# Designing a nanobody against an ImmA/IrrE family metallo-endopeptidase

Target, the ImmA/IrrE family metallo-endopeptidase from Sporomusaceae: MNIPLRIRNLIKRHDTNDPYKIAKELGITVLAVELPERTYGIFKRVLGRKYVLVNDSLPEGIQRFIVAHELGHFLMHPGYSYYRMENRGYYASTKKEEEADQFALLLLKNNM

Starting nanobody, numbered sequentially along the chain: EVQLVESGGGLVQAGGSLRLSCVASGIDISKYLLAWYRQPPGNERDWVATIIGERTMYADSVKGRFTVSRDNAKNTLYLQMNSLEPEDTATYYCWDLNNDIWGQGTLVTVSS

Folding the sequences together gives this model.
Amino acid sequence: MNIPLRIRNLIKRHDTNDPYKIAKELGITVLAVELPERTYGIFKRVLGRKYVLVNDSLPEGIQRFIVAHELGHFLMHPGYSYYRMENRGYYASTKKEEEADQFALLLLKNNM
Amino acid sequence: EVQLVESGGGLVQAGGSLRLSCVASGIDISKYLLAWYRQPPGNERDWVATIIGERTMYADSVKGRFTVSRDNAKNTLYLQMNSLEPEDTATYYCWDLNNDIWGQGTLVTVSS
Repeated sequence: MNIPLRIRNLIKRHDTNDPYKIAKELGITVLAVELPERTYGIFKRVLGRKYVLVNDSLPEGIQRFIVAHELGHFLMHPGYSYYRMENRGYYASTKKEEEADQFALLLLKNNM
Repeated sequence: EVQLVESGGGLVQAGGSLRLSCVASGIDISKYLLAWYRQPPGNERDWVATIIGERTMYADSVKGRFTVSRDNAKNTLYLQMNSLEPEDTATYYCWDLNNDIWGQGTLVTVSS
């Protein structure tokens, strides 16, 4: 999918690039919680409810990137009910993880 | 106060290599999202590469030719640029997403 176009449309629809505000408007519950050191975040869909769990040991800006990353999974990868963002090298990443990272970077580059 | 200072730019022949440095102060880069952007003459800034923790990401136009890395002991971000093309001519900027701080840029000119 055309990620830049999706970002432009998303920002226009929600009038913000703030992933926390966008998540709230999309009905996604975002929780900052204790997670294993190498686990940055988790997107989880359980019984129709949507959650993003963010590693609370990371700097606030990194937590914001993680929320944007998991939002990317929700918007671009709707066929799955679980994603995990890990702190590991690029060559270990899947294409879907790469897309979610690009989504997050493009979303946050736009300082509203 | 956070500061980013780029260096290592210059004039290089097509097919050549160059390594850019971005020295950070006021933050510990090991826990921060840092990125390289470039602004070709007369154009907008384009994303080049990003590093967060052990994760690296690259624009399609530079994959396989450019490598982003960091040296935590020197608090320095690097961009190794190989197989340079005239289209890589740009001012290269280091960006800290967490604090929304840009460096002043370093010019790279690739001649045919």

All structures and binding outcomes here are computed rather than measured.

## Design 1: N98Y

Set against the parent, here the starting nanobody, the N98Y variant is predicted to bind less well. N98, in the binder's CDR3, rests against G61 in a target helix. With tyrosine the complex cannot be placed reliably. Glycine allows a close approach to the helix, so an aromatic ring may be too bulky here.

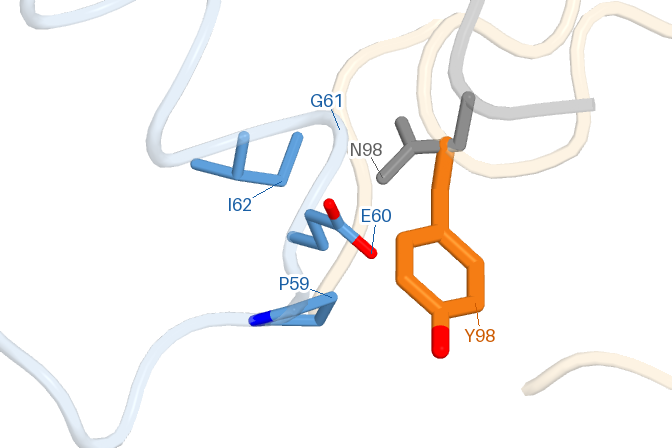
N98Y near target P59, E60, G61 and I62, with the old side chain gray, the new one orange and the target's residues blue. Only one of the repeated predictions is pictured each time, with dashes for its possible hydrogen bonds; the text follows the consensus of the predictions, so the two can differ.

## Design 2: L33N

Once L33N is in the sequence, expected affinity is lower. L33, in CDR1, lies against target F65, whereas the asparagine variant has no dependable binding mode. A polar amide is probably a poor replacement for leucine beside a phenyl ring.

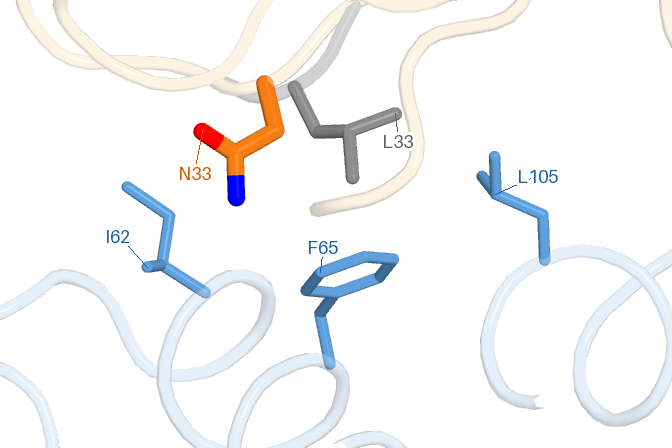
L33N with target I62, F65 and L105.

## Design 3: I52N and N98H

With I52N and N98H, the nanobody is predicted to bind much more loosely. In the parent, I52 in CDR2 touches target Y40, I62 and F65, and N98 touches target G61. The variant's pose is uncertain. Putting an amide on a hydrophobic patch and enlarging residue 98 could both be costly, but their effects cannot be separated.

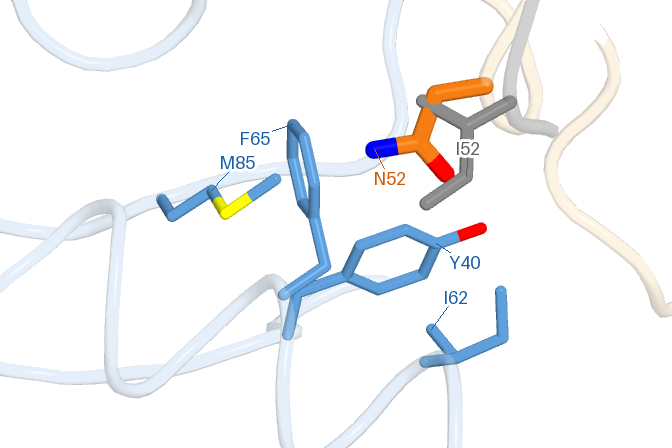
I52N with target Y40, I62, F65 and M85, the variant laid onto the parent's pose.

## Design 4: Y32D

For the Y32D variant, predicted affinity rises sharply. Y32, in CDR1, only grazes target P59 and I62, and aspartate only grazes I62. Elsewhere, binder R55 gains contact with target Y90 and binder M57 with target Q102, while binder E54 stops packing against target N87. Removing the ring may let the nanobody settle differently, though the contacts do not explain so large a gain. This design becomes the parent.

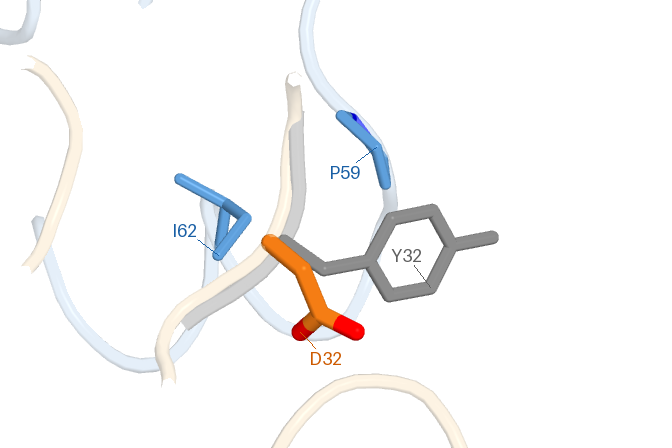
Y32D with target P59 and I62.

## Design 5: G53R

The G53R variant is likely, by prediction, to bind far more weakly than the parent. G53, in CDR2, lightly brushes target Y40 and N87, and with arginine no reliable complex emerges. The long side chain may lack room, or the loop may need a backbone shape that glycine adopts easily.

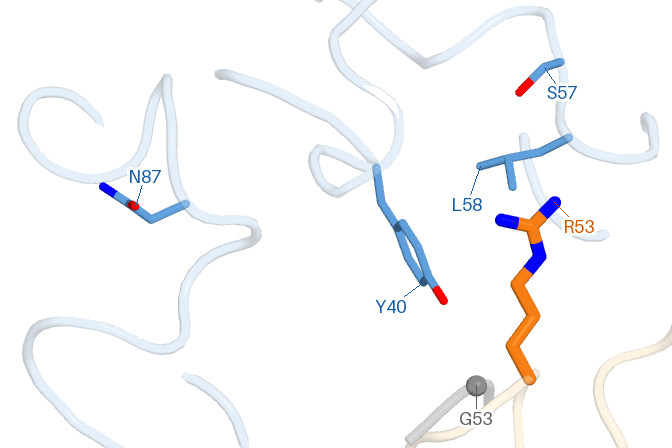
G53R with target Y40, S57, L58 and N87.

## Design 6: M57T and L97Y

Compared with the parent, the variant carrying M57T and L97Y has superior predicted binding. In CDR2, M57 lies against target D101 and Q102; threonine instead contacts E98 and D101 and hydrogen-bonds to D101. In CDR3, L97 touches target G61 and F65; tyrosine keeps both, adds I62 and L108, and hydrogen-bonds to the G61 backbone.

Binder Y58 gains a backbone hydrogen bond to target E98, and binder K63 bonds to the backbone of target S93, although binder D60 now sits near the like charge of E98. Binder K31 leaves target P59, and binder R55 loses its links to target Y90 and the E86 backbone. Each new side chain combines packing with a hydrogen bond, so either could contribute. Both are carried forward.

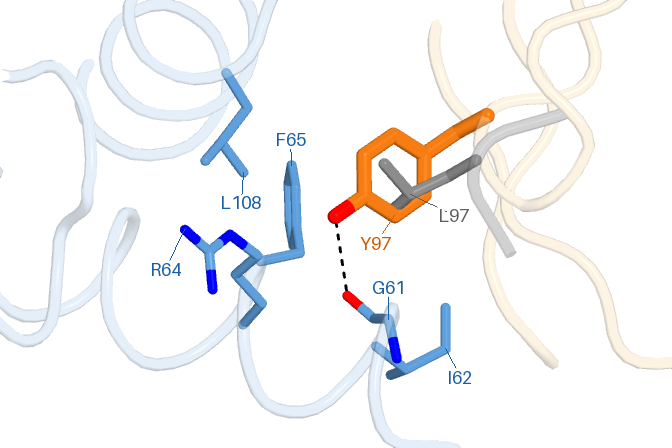
L97Y with target G61, I62, R64, F65 and L108.

## Design 7: E54N

With E54N in place, computed affinity is much lower. E54, in CDR2, makes a backbone hydrogen bond to N87 in a target loop, while asparagine holds no lasting contact. Binder K63 loses its bond to target S93, and binder W102 picks up target M112. The glutamate may help position its loop through attraction to target R38, its salt-bridge partner in the starting design.

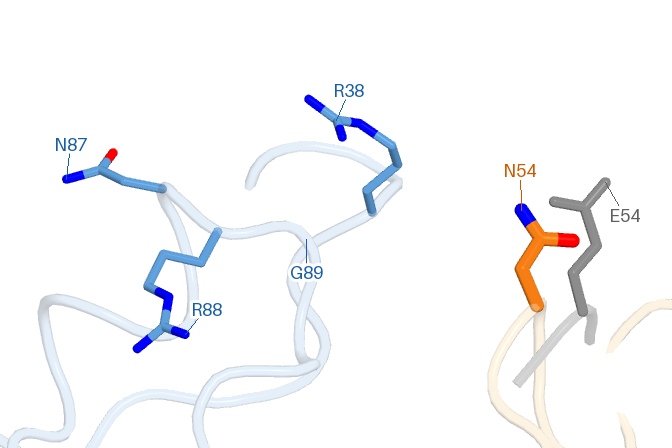
E54N with target R38, N87, R88 and G89.

## Design 8: R55Q and T56I

A nanobody bearing R55Q and T56I, both in CDR2, is expected to hold the target far more loosely. R55 lies against target M85 and forms salt bridges with target E97 and D101, whereas T56 only skims target Y90 and S93. The variant cannot be positioned with confidence. Neutral glutamine cannot replace the salt bridges, a plausible cause, but T56I may share the blame.

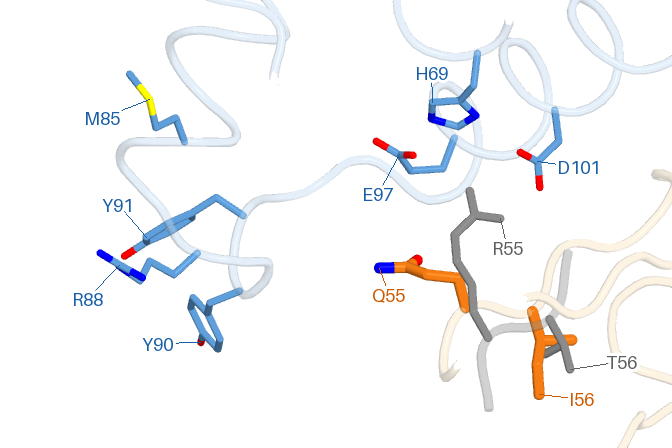
R55Q and T56I with target H69, M85, R88, Y90, Y91, E97 and D101.

## Design 9: R55G and D100E

For the variant with R55G and D100E, modelled affinity falls steeply. Glycine removes the side chain that reaches target M85, E97 and D101, while D100, in CDR3, has no persistent target contact in the parent. The pose is again uncertain. Two large drops now share the loss of R55, suggesting that its charge matters, although neither design isolates it.

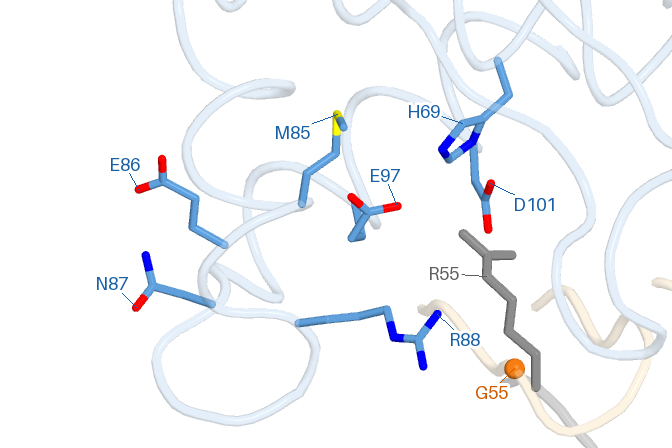
R55G with target H69, M85, E86, N87, R88, E97 and D101.

## Design 10: E54G

The E54G variant is predicted to be a weaker binder than the parent. As with asparagine, the backbone hydrogen bond to target N87 disappears and no stable contact replaces it. Both substitutions remove a negative charge, consistent with glutamate helping to hold the loop in place. The contacts do not show why glycine costs less.

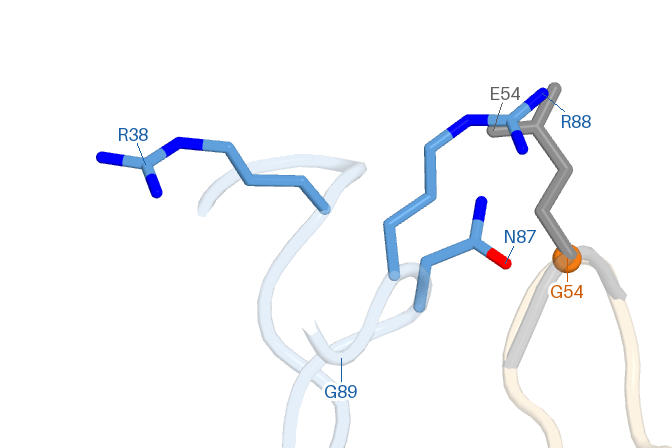
E54G with target R38, N87, R88 and G89.

## Design 11: Y97F

Set beside the parent, the Y97F variant shows greatly inferior predicted binding. Y97 hydrogen-bonds to the backbone of target G61 and contacts G61, I62, F65 and L108. Phenylalanine retains only L108, and binder Y58 loses its bond to target E98. Since the two side chains differ by just a hydroxyl, that group probably anchors the ring where it packs well.

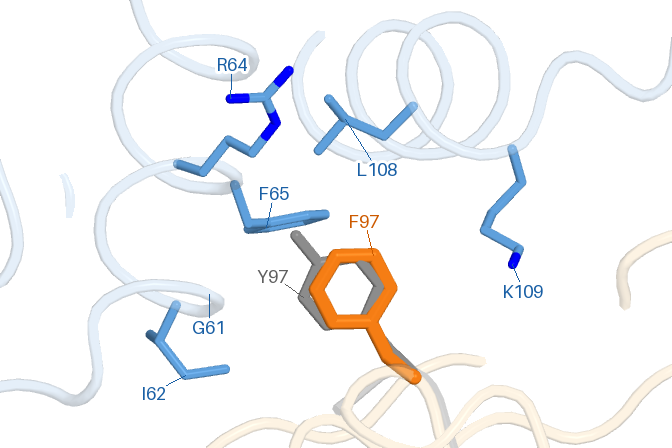
Y97F with target G61, I62, R64, F65, L108 and K109.

## Design 12: I52L

Once I52L is introduced, predicted affinity is higher. In the current parent, I52 packs only against Y40, on a target strand. Leucine keeps that contact, reaches target I62 and makes a backbone hydrogen bond to Y40. Binder R55 also meets Y40, and binder D100 forms a salt bridge with target K109. Moving the branch one carbon away from the backbone seems to improve the fit while preserving hydrophobicity. This design is the new parent.

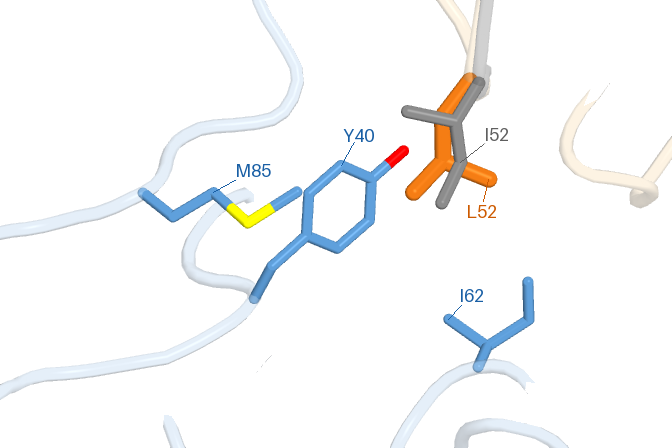
I52L with target Y40, I62 and M85.

## Design 13: Y58S

With Y58S, the nanobody is predicted to bind about as tightly as the parent. Y58, in CDR2, makes a backbone hydrogen bond to target E98, which serine only brushes. At target K109, the salt bridge from binder D100 gives way to contact with binder W102. The ring appears dispensable, or its loss is offset, and the parent is retained.

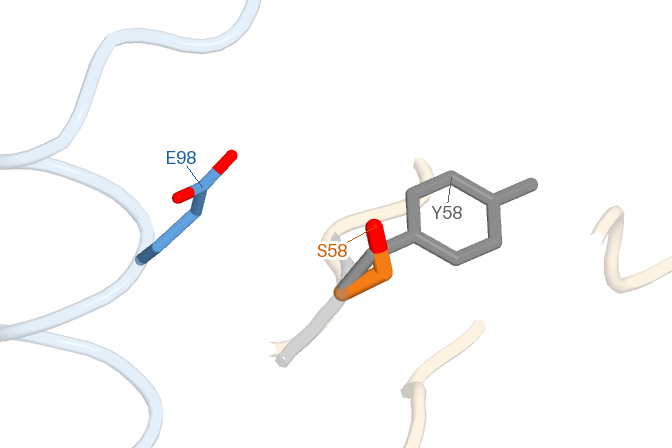
Y58S with target E98.

## Design 14: L52D

For the L52D variant, expected affinity drops far below the parent's. Leucine contacts target Y40 and I62, whereas aspartate yields no trustworthy pose. Burying a carboxylate against these side chains would strip away its water with little compensation. This reading also fits the asparagine in Design 3.

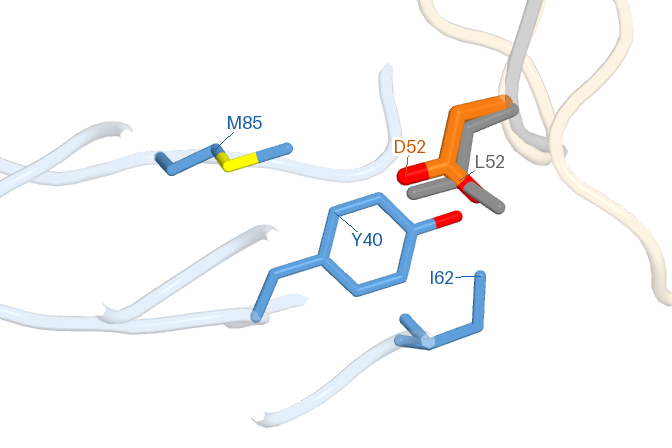
L52D with target Y40, I62 and M85, the variant laid onto the parent's pose.

## Design 15: T50Q and G53A

The variant with T50Q and G53A, both in CDR2, is computed to be a much looser binder. T50 scarcely reaches target D101 and L105, and glutamine gains a hydrogen bond to D101. Alanine, like G53, only brushes target Y40 and N87. However, binder L52 loses its hydrogen bond to Y40, binder R55 its contact with Y40, and binder T57 its packing against D101. Added bulk at either position may displace the loop, outweighing the new bond.

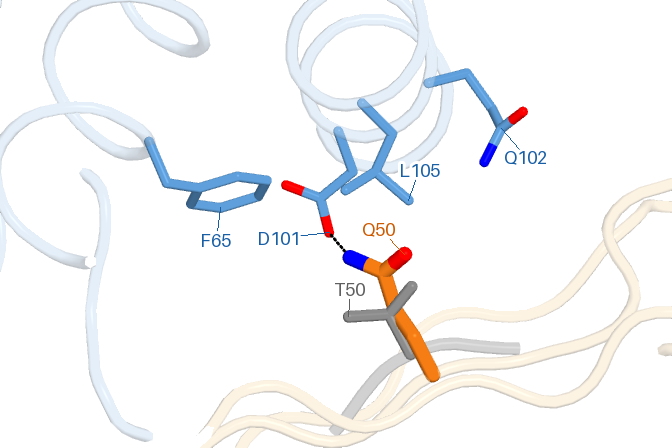
T50Q with target F65, D101, Q102 and L105.

## Design 16: Y97D

Measured against the parent in prediction only, the Y97D variant binds far less well. Tyrosine spans target G61, I62, F65 and L108, but with aspartate the binding mode is unresolved. A short, charged side chain can neither cover this surface nor donate a hydrogen bond to the G61 backbone. Together with Y97F, this suggests that both ring and hydroxyl matter.

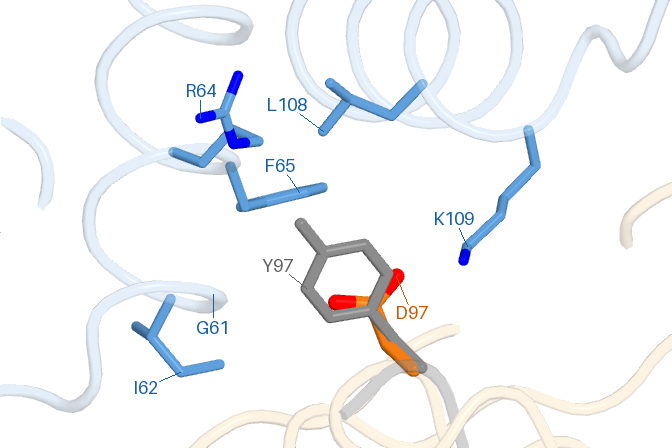
Y97D with target G61, I62, R64, F65, L108 and K109, the variant laid onto the parent's pose.

## What the target wants from a binder

The best overall is Design 12, which carries Y32D, I52L, M57T and L97Y. It has a confidently modelled interface and much stronger predicted binding than the starting nanobody.

Final sequence: EVQLVESGGGLVQAGGSLRLSCVASGIDISKDLLAWYRQPPGNERDWVATILGERTTYADSVKGRFTVSRDNAKNTLYLQMNSLEPEDTATYYCWDYNNDIWGQGTLVTVSS

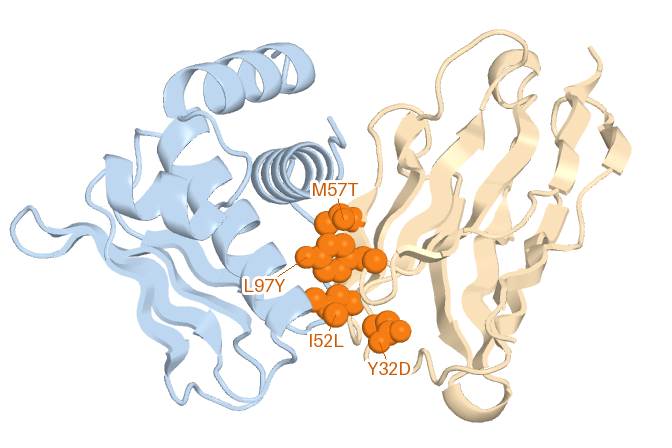
The final complex, with the target pale blue, the binder pale orange and side chains that differ from the start as orange spheres.

The predictions favor hydrophobic cover for target Y40, I62, F65 and L108, supplied by binder L33, L52 and Y97. Leucine is preferred to isoleucine at 52, and tyrosine at 97 adds a hydrogen bond to the target's G61 backbone. Binder W47 and W95 extend this cover over target L105, though neither is varied.

Around the polar surface, they favor matching charges and hydrogen bonds: binder R55 for target E97 and D101, binder E54 for target R38, and binder T57 for D101, although threonine's benefit is never isolated. Binder D60, K63 and D100 add salt bridges to target K95, E98 and K109, respectively. Aspartate is preferred to tyrosine at binder position 32, while 58 tolerates serine.

The predictions disfavor small polar or charged side chains at binder positions 33, 52 and 97, removal of the Y97 hydroxyl, loss of charge at 54 and probably 55, and extra bulk at 53 and 98.